Side-chain replacements in a nanobody against a Streptomycetaceae transcriptional regulator

A glutamate on a helix, its charge set among hydrophobic neighbours, marked the site on the target, a transcriptional regulator from Streptomycetaceae. All structures and outcomes described here were predicted by computation, and none was measured.

Target sequence: MPYDDSGWRNFGRLGANRSPENVRGGQALGAAMEEALSRQIREGGIRSPVTTNRGLNARLNYLDSDAGRQAMADAGIDVTPRTMKKWFDGTQQPLPANKEKIDTAYWNLRTERFLNNLGAFKQHLNNRGRGTSIEIHPINQDLVDEPARRRNLMGEQAHRFLPNVRYIWDDAVDAMREGDSEKLEEIWDDVIADLDSDWGAYTYVSYVGLGA

Starting nanobody: DVQLVESGGGLVQPGGSLRLSCAASGFIASIAAMGWFRQAPGKEREFIGAINLLSGKTYYAVSEKGRFTISRDNSKNTLYLQMNSLRPEDTAVYYCAAGTRFFAPLDDPDFYDYWGQGTLVTVSS

Predicted starting complex, target first:
């Protein structure tokens, strides 16, 4: 399952202690994109552990620049230029504590570079024109007082799946980057407008998942 | 994890200015937003302002509009709070905070996952 309850539970800071009716679909879409972005950064990076020669050398190669040296310093690496040269030449192994700092420097720099240019993330969601699928769960009726509950929104039959959603991703990513919540809600309204006669029930949601 | 260290607090006369710093270190790749809060004795923690680190946009509490400015060092993981026209009611412990979600209500202290230990600002003649 690419998305689990922990994904929508992060809306707790967005509205966990509020009525489920206060969790707007654009907010949920923003959170889903945040999770997808984090996954793309992690899964496209160096996954071999820094404790292996392959994982260490790959990270050092990535850090072989002025920006890489700054990231290493920011992570708390404080060694002589000669020791640094020996690490990059492969003639000396860093001690375990410095391997951990190299790992931190790598992930910090990779994340910074990825976030400075979200073009790769837009390409990922656009998926060469095929788009990205969206899974939608309505407001969790267990959290709604009995008189206001809508029985037709209970259970998995109320979950909706929109395959191959296209054309929104450049604007959606830009809105996410700018913190433009109202633009995300406009985009969300456009997305759900293609649902059947029940589309209005999905202006508020308990979960949005992306399947790219 | 992430460590936040505030500095720059101290005693200042009414009408004066002070610049607070917050240095972030550790696994900063996880940080999506940073904010400033303050807490006077016997009061709840009060939002001052925040920055979305993805967009660079700044947000301020309505009550602090025009007096306080948030900025960051492009080459370092340091957030600044420039405070001008200080008044005795600005006396408080000032806290830096960092959150891992960039699409969230930035004025809600529950959003923030990491907190500094605070720096005391005293505005008194």
């Amino acid at each position: 399952m690419p998305y689990d309850d922990s994904g929508w539970r992060n809306f707790g800071r967005l509205g966990a202690n509020r009525s489920p009716e206060n969790v707007r679909g654009g907010q949920a879409l923003g959170a889903a994109m945040e999770e997808a972005l984090s996954r793309q950064i992690r899964e496209g990076g160096i996954r071999s552990p820094v404790t292996t020669n392959r994982g260490l050398n790959a990270r050092l190669n990535y850090l072989d620049s002025d920006a890489g040296r700054q990231a290493m310093a920011d992570a708390g690496i404080d060694v002589t230029p000669r020791t640094m040269k020996k690490w990059f030449d492969g003639t000396q192994q860093p001690l375990p504590a410095n391997k951990e700092k190299i790992d931190t420097a790598y992930w910090n720099l990779r994340t910074e570079r990825f976030l400075n240019n979200l073009g790769a993330f837009k390409q990922h969601l656009n998926n060469r024109g095929r788009g990205t699928s969206i899974e939608i769960h309505p407001i969790n009726q267990d959290l709604v007082d009995e008189p206001a509950r809508r029985r037709n929104l209970m259970g998995e039959q109320a979950h909706r799946f929109l395959p191959n959603v296209r054309y929104i991703w450049d604007d959606a990513v830009d809105a996410m980057r700018e913190g433009d919540s109202e633009k995300l809600e406009e985009i969300w309204d456009d997305v759900i407008a293609d649902l059947d006669s029940d589309w209005g029930a999905y202006t508020y949601v308990s979960y949005v998942g992306l399947g790219a | 994890d992430v460590q936040l260290v505030e500095s720059g607090g101290g005693l200042v006369q009414p009408g004066g200015s002070l610049r607070l710093s917050c240095a972030a270190s550790g696994f900063i790749a996880s940080i999506a937003a940073m904010g400033w809060f303050r807490q006077a004795p016997g009061k709840e923690r009060e939002f001052i302002g925040a920055i979305n680190l993805l967009s660079g946009k700044t947000y301020y509490a309505v009550s602090e509009k025009g007096r306080f400015t948030i900025s960051r060092d492009n080459s370092k993981n340091t957030l600044y709070l420039q405070m001008n026209s200080l008044r005795p009611e600005d006396t408080a412990v000032y806290y830096c905070a960092a959150g891992t979600r960039f699409f969230a209500p930035l004025d809600d202290p529950d959003f923030y996952d990491y907190w500094g230990q605070g720096t005391l600002v005293t505005v008194s003649s």

Numbering ran sequentially along each chain, without an antibody scheme. Each round was compared with the parent, the best design up to that point.

The first round put phenylalanine in place of Ala29 in the binder's CDR1, and predicted affinity fell. Alanine had rested against target Asn108 and Thr111, with its backbone hydrogen-bonded to Asn108. The variant could not be placed reliably, perhaps because a ring did not fit so close to the helix.

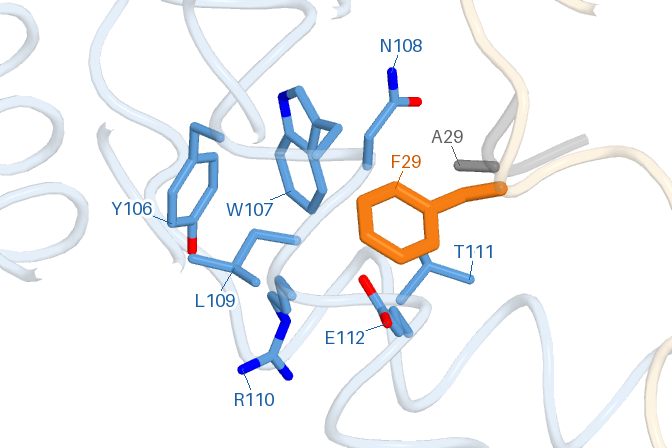
Phenylalanine (orange) in place of binder Ala29 (gray), laid onto the parent's pose, with target residues including Asn108 and Thr111 in blue. Here and below, any dashes link polar atoms that lie close in one sampled model; the text follows the consensus of the predictions, so the two can differ.

With tyrosine in place of Phe102 in CDR3, the design ranked lower. Phenylalanine had packed against target Glu34 and Met176, whereas tyrosine gave no dependable pose. The added hydroxyl may have been costly to bury there.

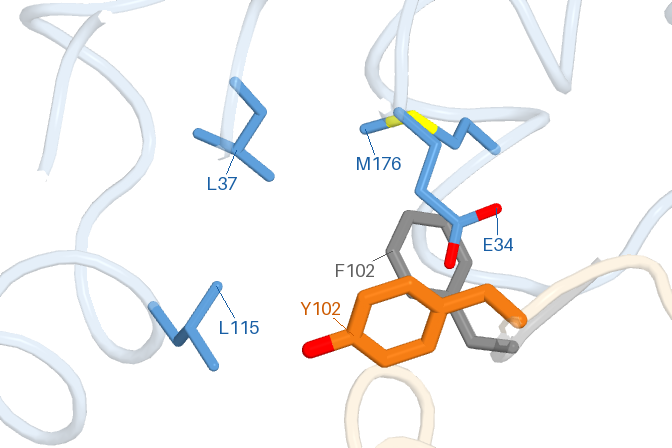
Tyrosine in place of binder Phe102, with target Glu34, Leu37, Leu115 and Met176.

Glutamine in place of Arg101 in CDR3 lowered predicted affinity, leaving the starting design as the parent. Arginine had lain against target Glu34 without a salt bridge. The variant's position was uncertain, so its contacts offered no explanation.

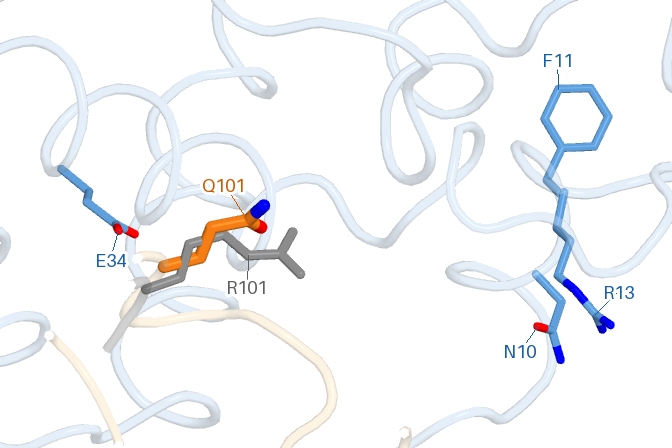
Glutamine in place of binder Arg101, with target Asn10, Phe11, Arg13 and Glu34.

The next round combined leucine in place of Ala32 in CDR1 with serine in place of Arg101, and the pair ranked higher, becoming the parent. Alanine had made no steady contact, but leucine reached target Glu34, and serine hydrogen-bonded to that glutamate where arginine had only packed. The pose shifted, bringing binder Phe27 against target Thr104. A hydroxyl suits a carboxylate, though neither replacement could be credited alone.

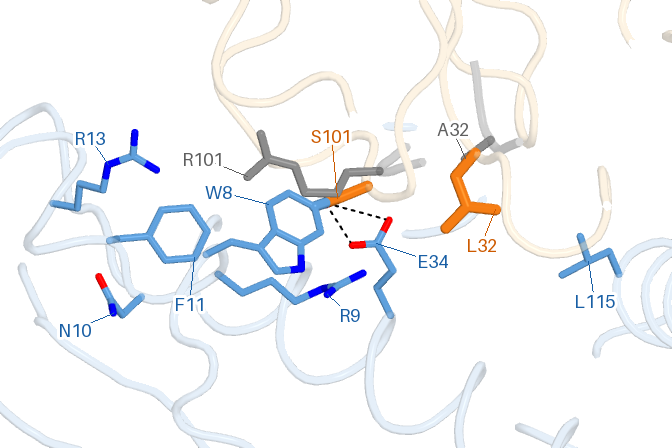
Leucine in place of binder Ala32 and serine in place of Arg101, with target Trp8, Phe11 and Glu34.

Glutamine in place of Leu54 in CDR2 made predicted affinity fall sharply. Leucine had leaned on target Leu115 and Arg177, and no trustworthy pose emerged without it. A polar amide was probably a poor partner for the hydrocarbon parts of those side chains.

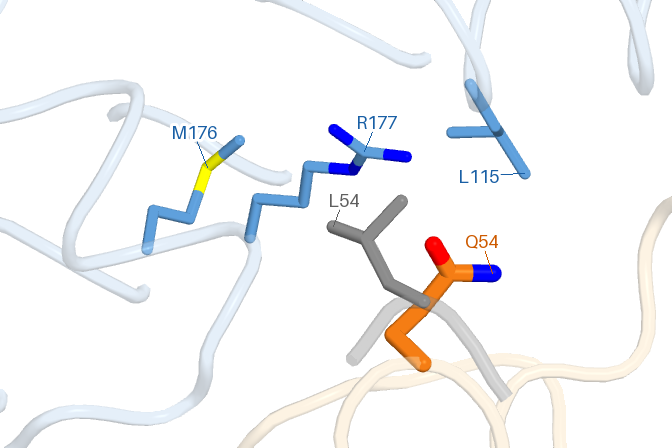
Glutamine in place of binder Leu54, with target Leu115, Met176 and Arg177.

A variant with histidine in place of Ile28 in CDR1 ranked far lower. Isoleucine had packed against target Asn108 and hydrogen-bonded to it through the backbone. Histidine left the complex unresolved, suggesting that the branched hydrophobic side chain had helped position the loop.

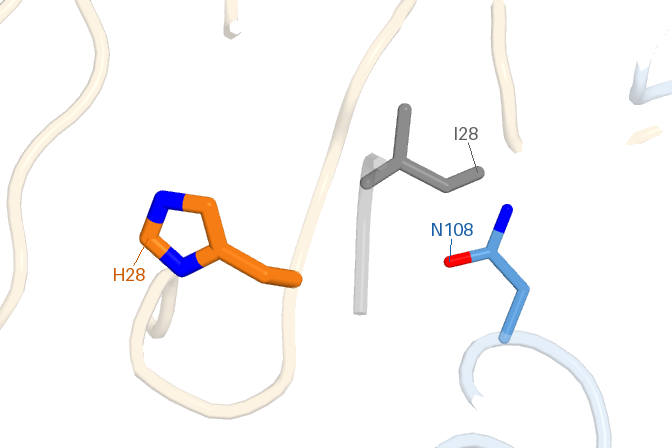
Histidine in place of binder Ile28, with target Asn108.

When asparagine went in place of Lys57 in CDR2, predicted affinity fell. Lysine had lain along target Glu178 and hydrogen-bonded to its backbone, while the shorter, neutral asparagine only grazed it. The pose moved and binder Phe103 gained contact with target Gly179, which apparently did not make up for the lost reach and charge.

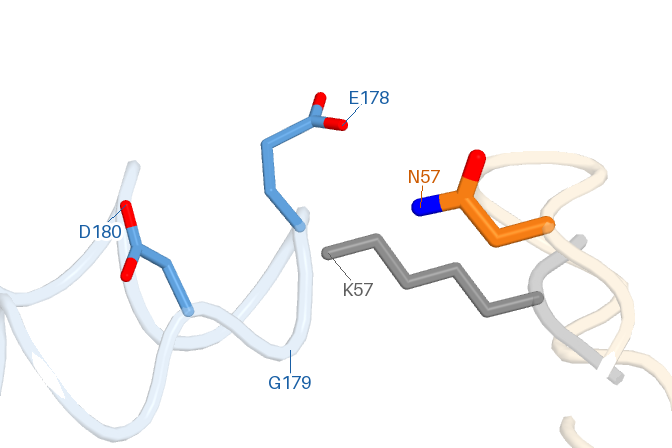
Asparagine in place of binder Lys57, with target Glu178, Gly179 and Asp180.

Aspartate in place of Asn52 in CDR2, together with isoleucine in place of Ala104 in CDR3, ranked far lower. The original residues had only brushed target Gly179 and Trp8, respectively, and the variant had no reliable pose. Repulsion from the acidic residues flanking Gly179 or crowding by isoleucine could have been responsible.

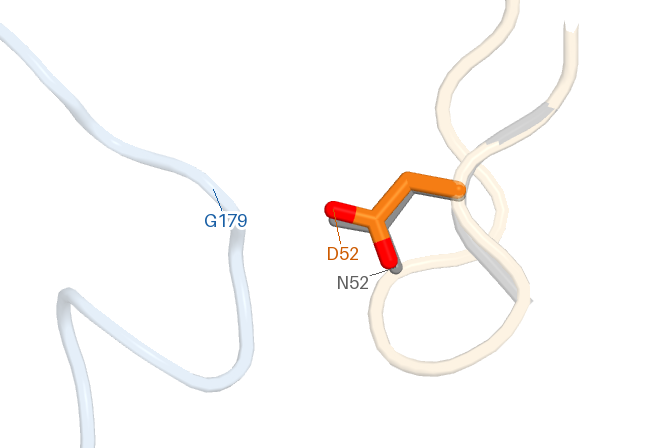
Aspartate in place of binder Asn52, laid onto the parent's pose beside target Gly179.

With threonine in place of Phe27 in CDR1, predicted affinity fell steeply. The ring had packed against target Thr104 and Trp107, a surface that a small polar side chain probably could not cover. The variant's placement was uncertain.

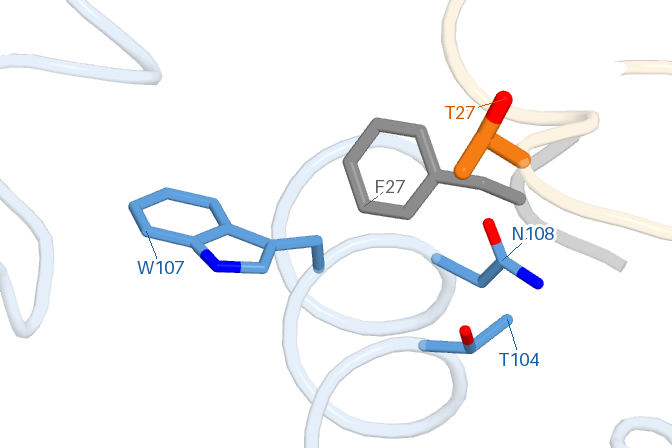
Threonine in place of binder Phe27, with target Thr104, Trp107 and Asn108.

Arginine in place of Asn52 in CDR2 ranked far higher and was carried forward. It packed against target Gly179, which asparagine had scarcely reached. In the shifted pose, binder Ala29 met target Glu112, binder Phe102 met target Leu37 and binder Phe103 met target Ala175, while binder Leu32 left target Glu34. A long, positive side chain plausibly suited the acidic surroundings of Gly179, although no salt bridge appeared.

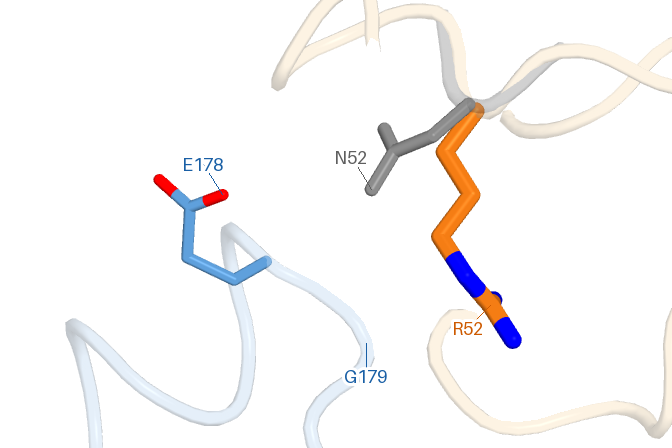
Arginine in place of binder Asn52 near target Glu178 and Gly179, with the old binder laid onto the new pose.

Putting leucine in place of the binder's Arg52 brought a large fall in predicted affinity. Arginine had rested on target Gly179, but leucine yielded no credible pose. Hydrophobic bulk alone seemed insufficient, pointing to arginine's length or charge.

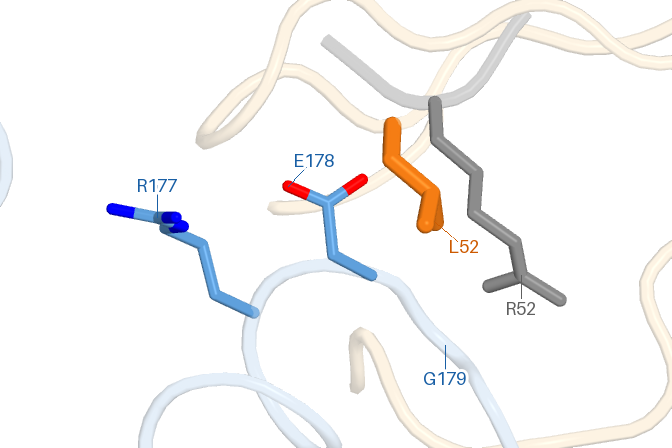
Leucine in place of binder Arg52, with target Arg177, Glu178 and Gly179.

With glutamate in place of Phe111 in CDR3, predicted affinity rose, and this variant became the parent. Phenylalanine had lacked a steady partner, whereas glutamate formed a salt bridge with target Arg18, the likely source of the gain. Elsewhere, binder Ser30 settled against target Phe11, and binder Leu54 loosened from target Leu115.

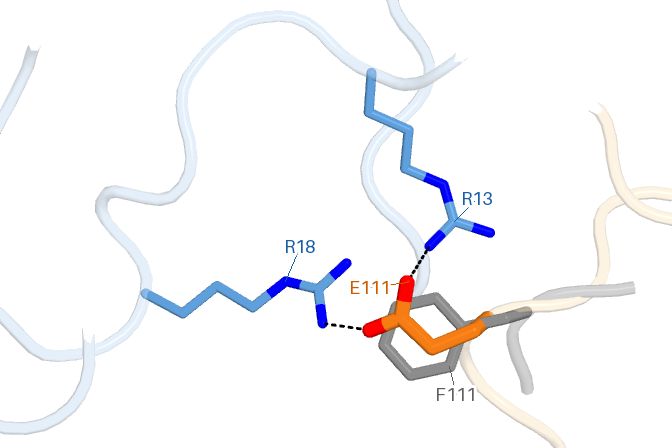
Glutamate in place of binder Phe111, with target Arg13 and Arg18.

Tyrosine in place of Leu54 in CDR2 ranked lower. Leucine by then only skimmed target Leu115 and Arg177, while tyrosine packed against target Leu115 and Asn116. Binder Phe102 gained target Arg177 but lost Phe11, and binder Phe27 lost target Trp8. The extra local packing may have come at the expense of contact with the target's amino-terminal loop.

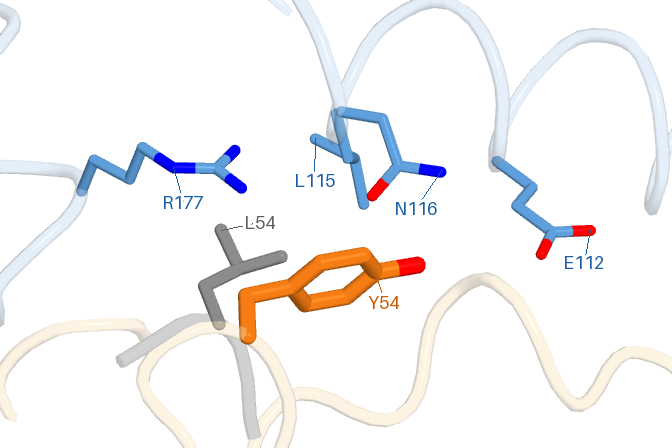
Tyrosine in place of binder Leu54, with target Glu112, Leu115, Asn116 and Arg177.

Phenylalanine in place of Ser30 in CDR1 came with proline in place of Thr100 in CDR3, and predicted affinity fell. The ring spread over target Gly7, Trp8 and Phe11 but gave up serine's hydrogen bond to the Trp8 backbone. Proline touched target Asn10 and kept the backbone pairing with Gly12, yet lacked threonine's additional bond to it. Binder Ser101 also lost its bond to target Glu34, while binder Leu54 and Phe103 gained packing. The lost hydrogen bonds probably outweighed the added contact, though the replacements were not tested separately.

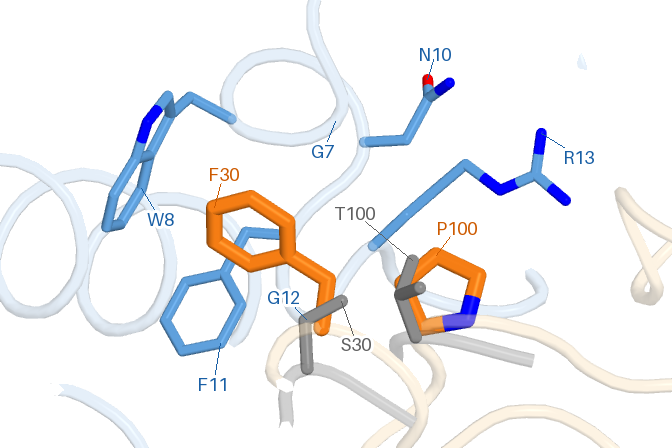
Phenylalanine in place of binder Ser30 and proline in place of Thr100, with target Gly7, Trp8, Asn10, Phe11 and Gly12.

Arginine in place of Ser101 and tyrosine in place of Phe103, both in CDR3, ranked far lower. Arginine lay against target Glu34 without serine's hydrogen bond. Phenylalanine had nestled among target Gly30, Ala175, Met176, Gly179, Asp180 and Leu184, its backbone bonded to Ser181, whereas tyrosine met only Gln27, Ser181 and Leu184. Binder Ser30 also parted from target Phe11, and binder Thr100 lost its backbone pairing with target Gly12. Either replacement might have unseated CDR3.

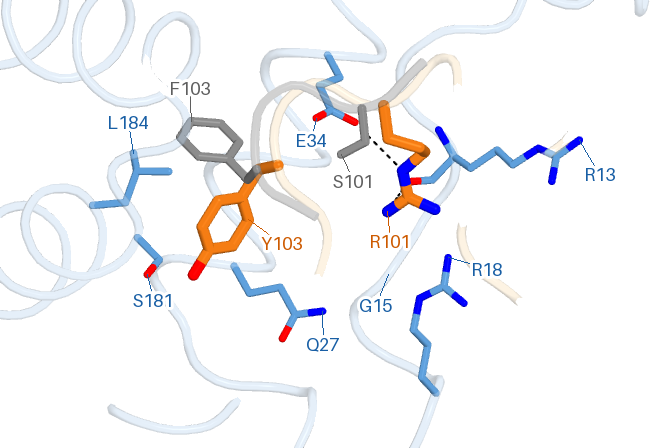
Arginine in place of binder Ser101 and tyrosine in place of Phe103, with target Gln27, Glu34, Ser181 and Leu184.

The best design ranked far higher than the start. It carried leucine in place of Ala32, arginine in place of Asn52, serine in place of Arg101 and glutamate in place of Phe111, and its interface was predicted with confidence.

Final nanobody: DVQLVESGGGLVQPGGSLRLSCAASGFIASILAMGWFRQAPGKEREFIGAIRLLSGKTYYAVSEKGRFTISRDNSKNTLYLQMNSLRPEDTAVYYCAAGTSFFAPLDDPDEYDYWGQGTLVTVSS

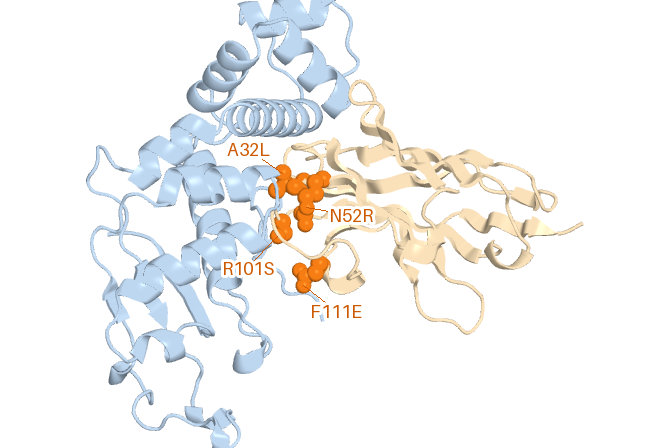
The final complex, with the target pale blue, the binder pale orange and side chains that differ from the start as orange spheres.

Overall, the predictions favored a binder anchored by phenylalanines: Phe27 against target Trp8 and Trp107, Phe102 among target Phe11, Glu34, Leu37, Leu115 and Met176, and Phe103 beside target Ala175 and Leu184. In CDR1 they preferred branched Ile28 and small Ala29 where the backbone bonded to target Asn108. On the evidence of paired replacements, they also favored small hydroxyl side chains at binder positions 30, 100 and 101, bonding to the target's amino-terminal loop and Glu34, with binder Leu32 against target Phe11.

The preferred charges complemented the target: binder Arg52 and Lys57 toward the acidic stretch around target Gly179, and binder Glu111 and Asp113 opposite target Arg18 and Arg13. The predictions disfavored shrinking binder Phe27, enlarging Ala29, putting leucine at 52, exchanging Leu54 for glutamine or tyrosine, and adding a hydroxyl to Phe102 or, less certainly, Phe103.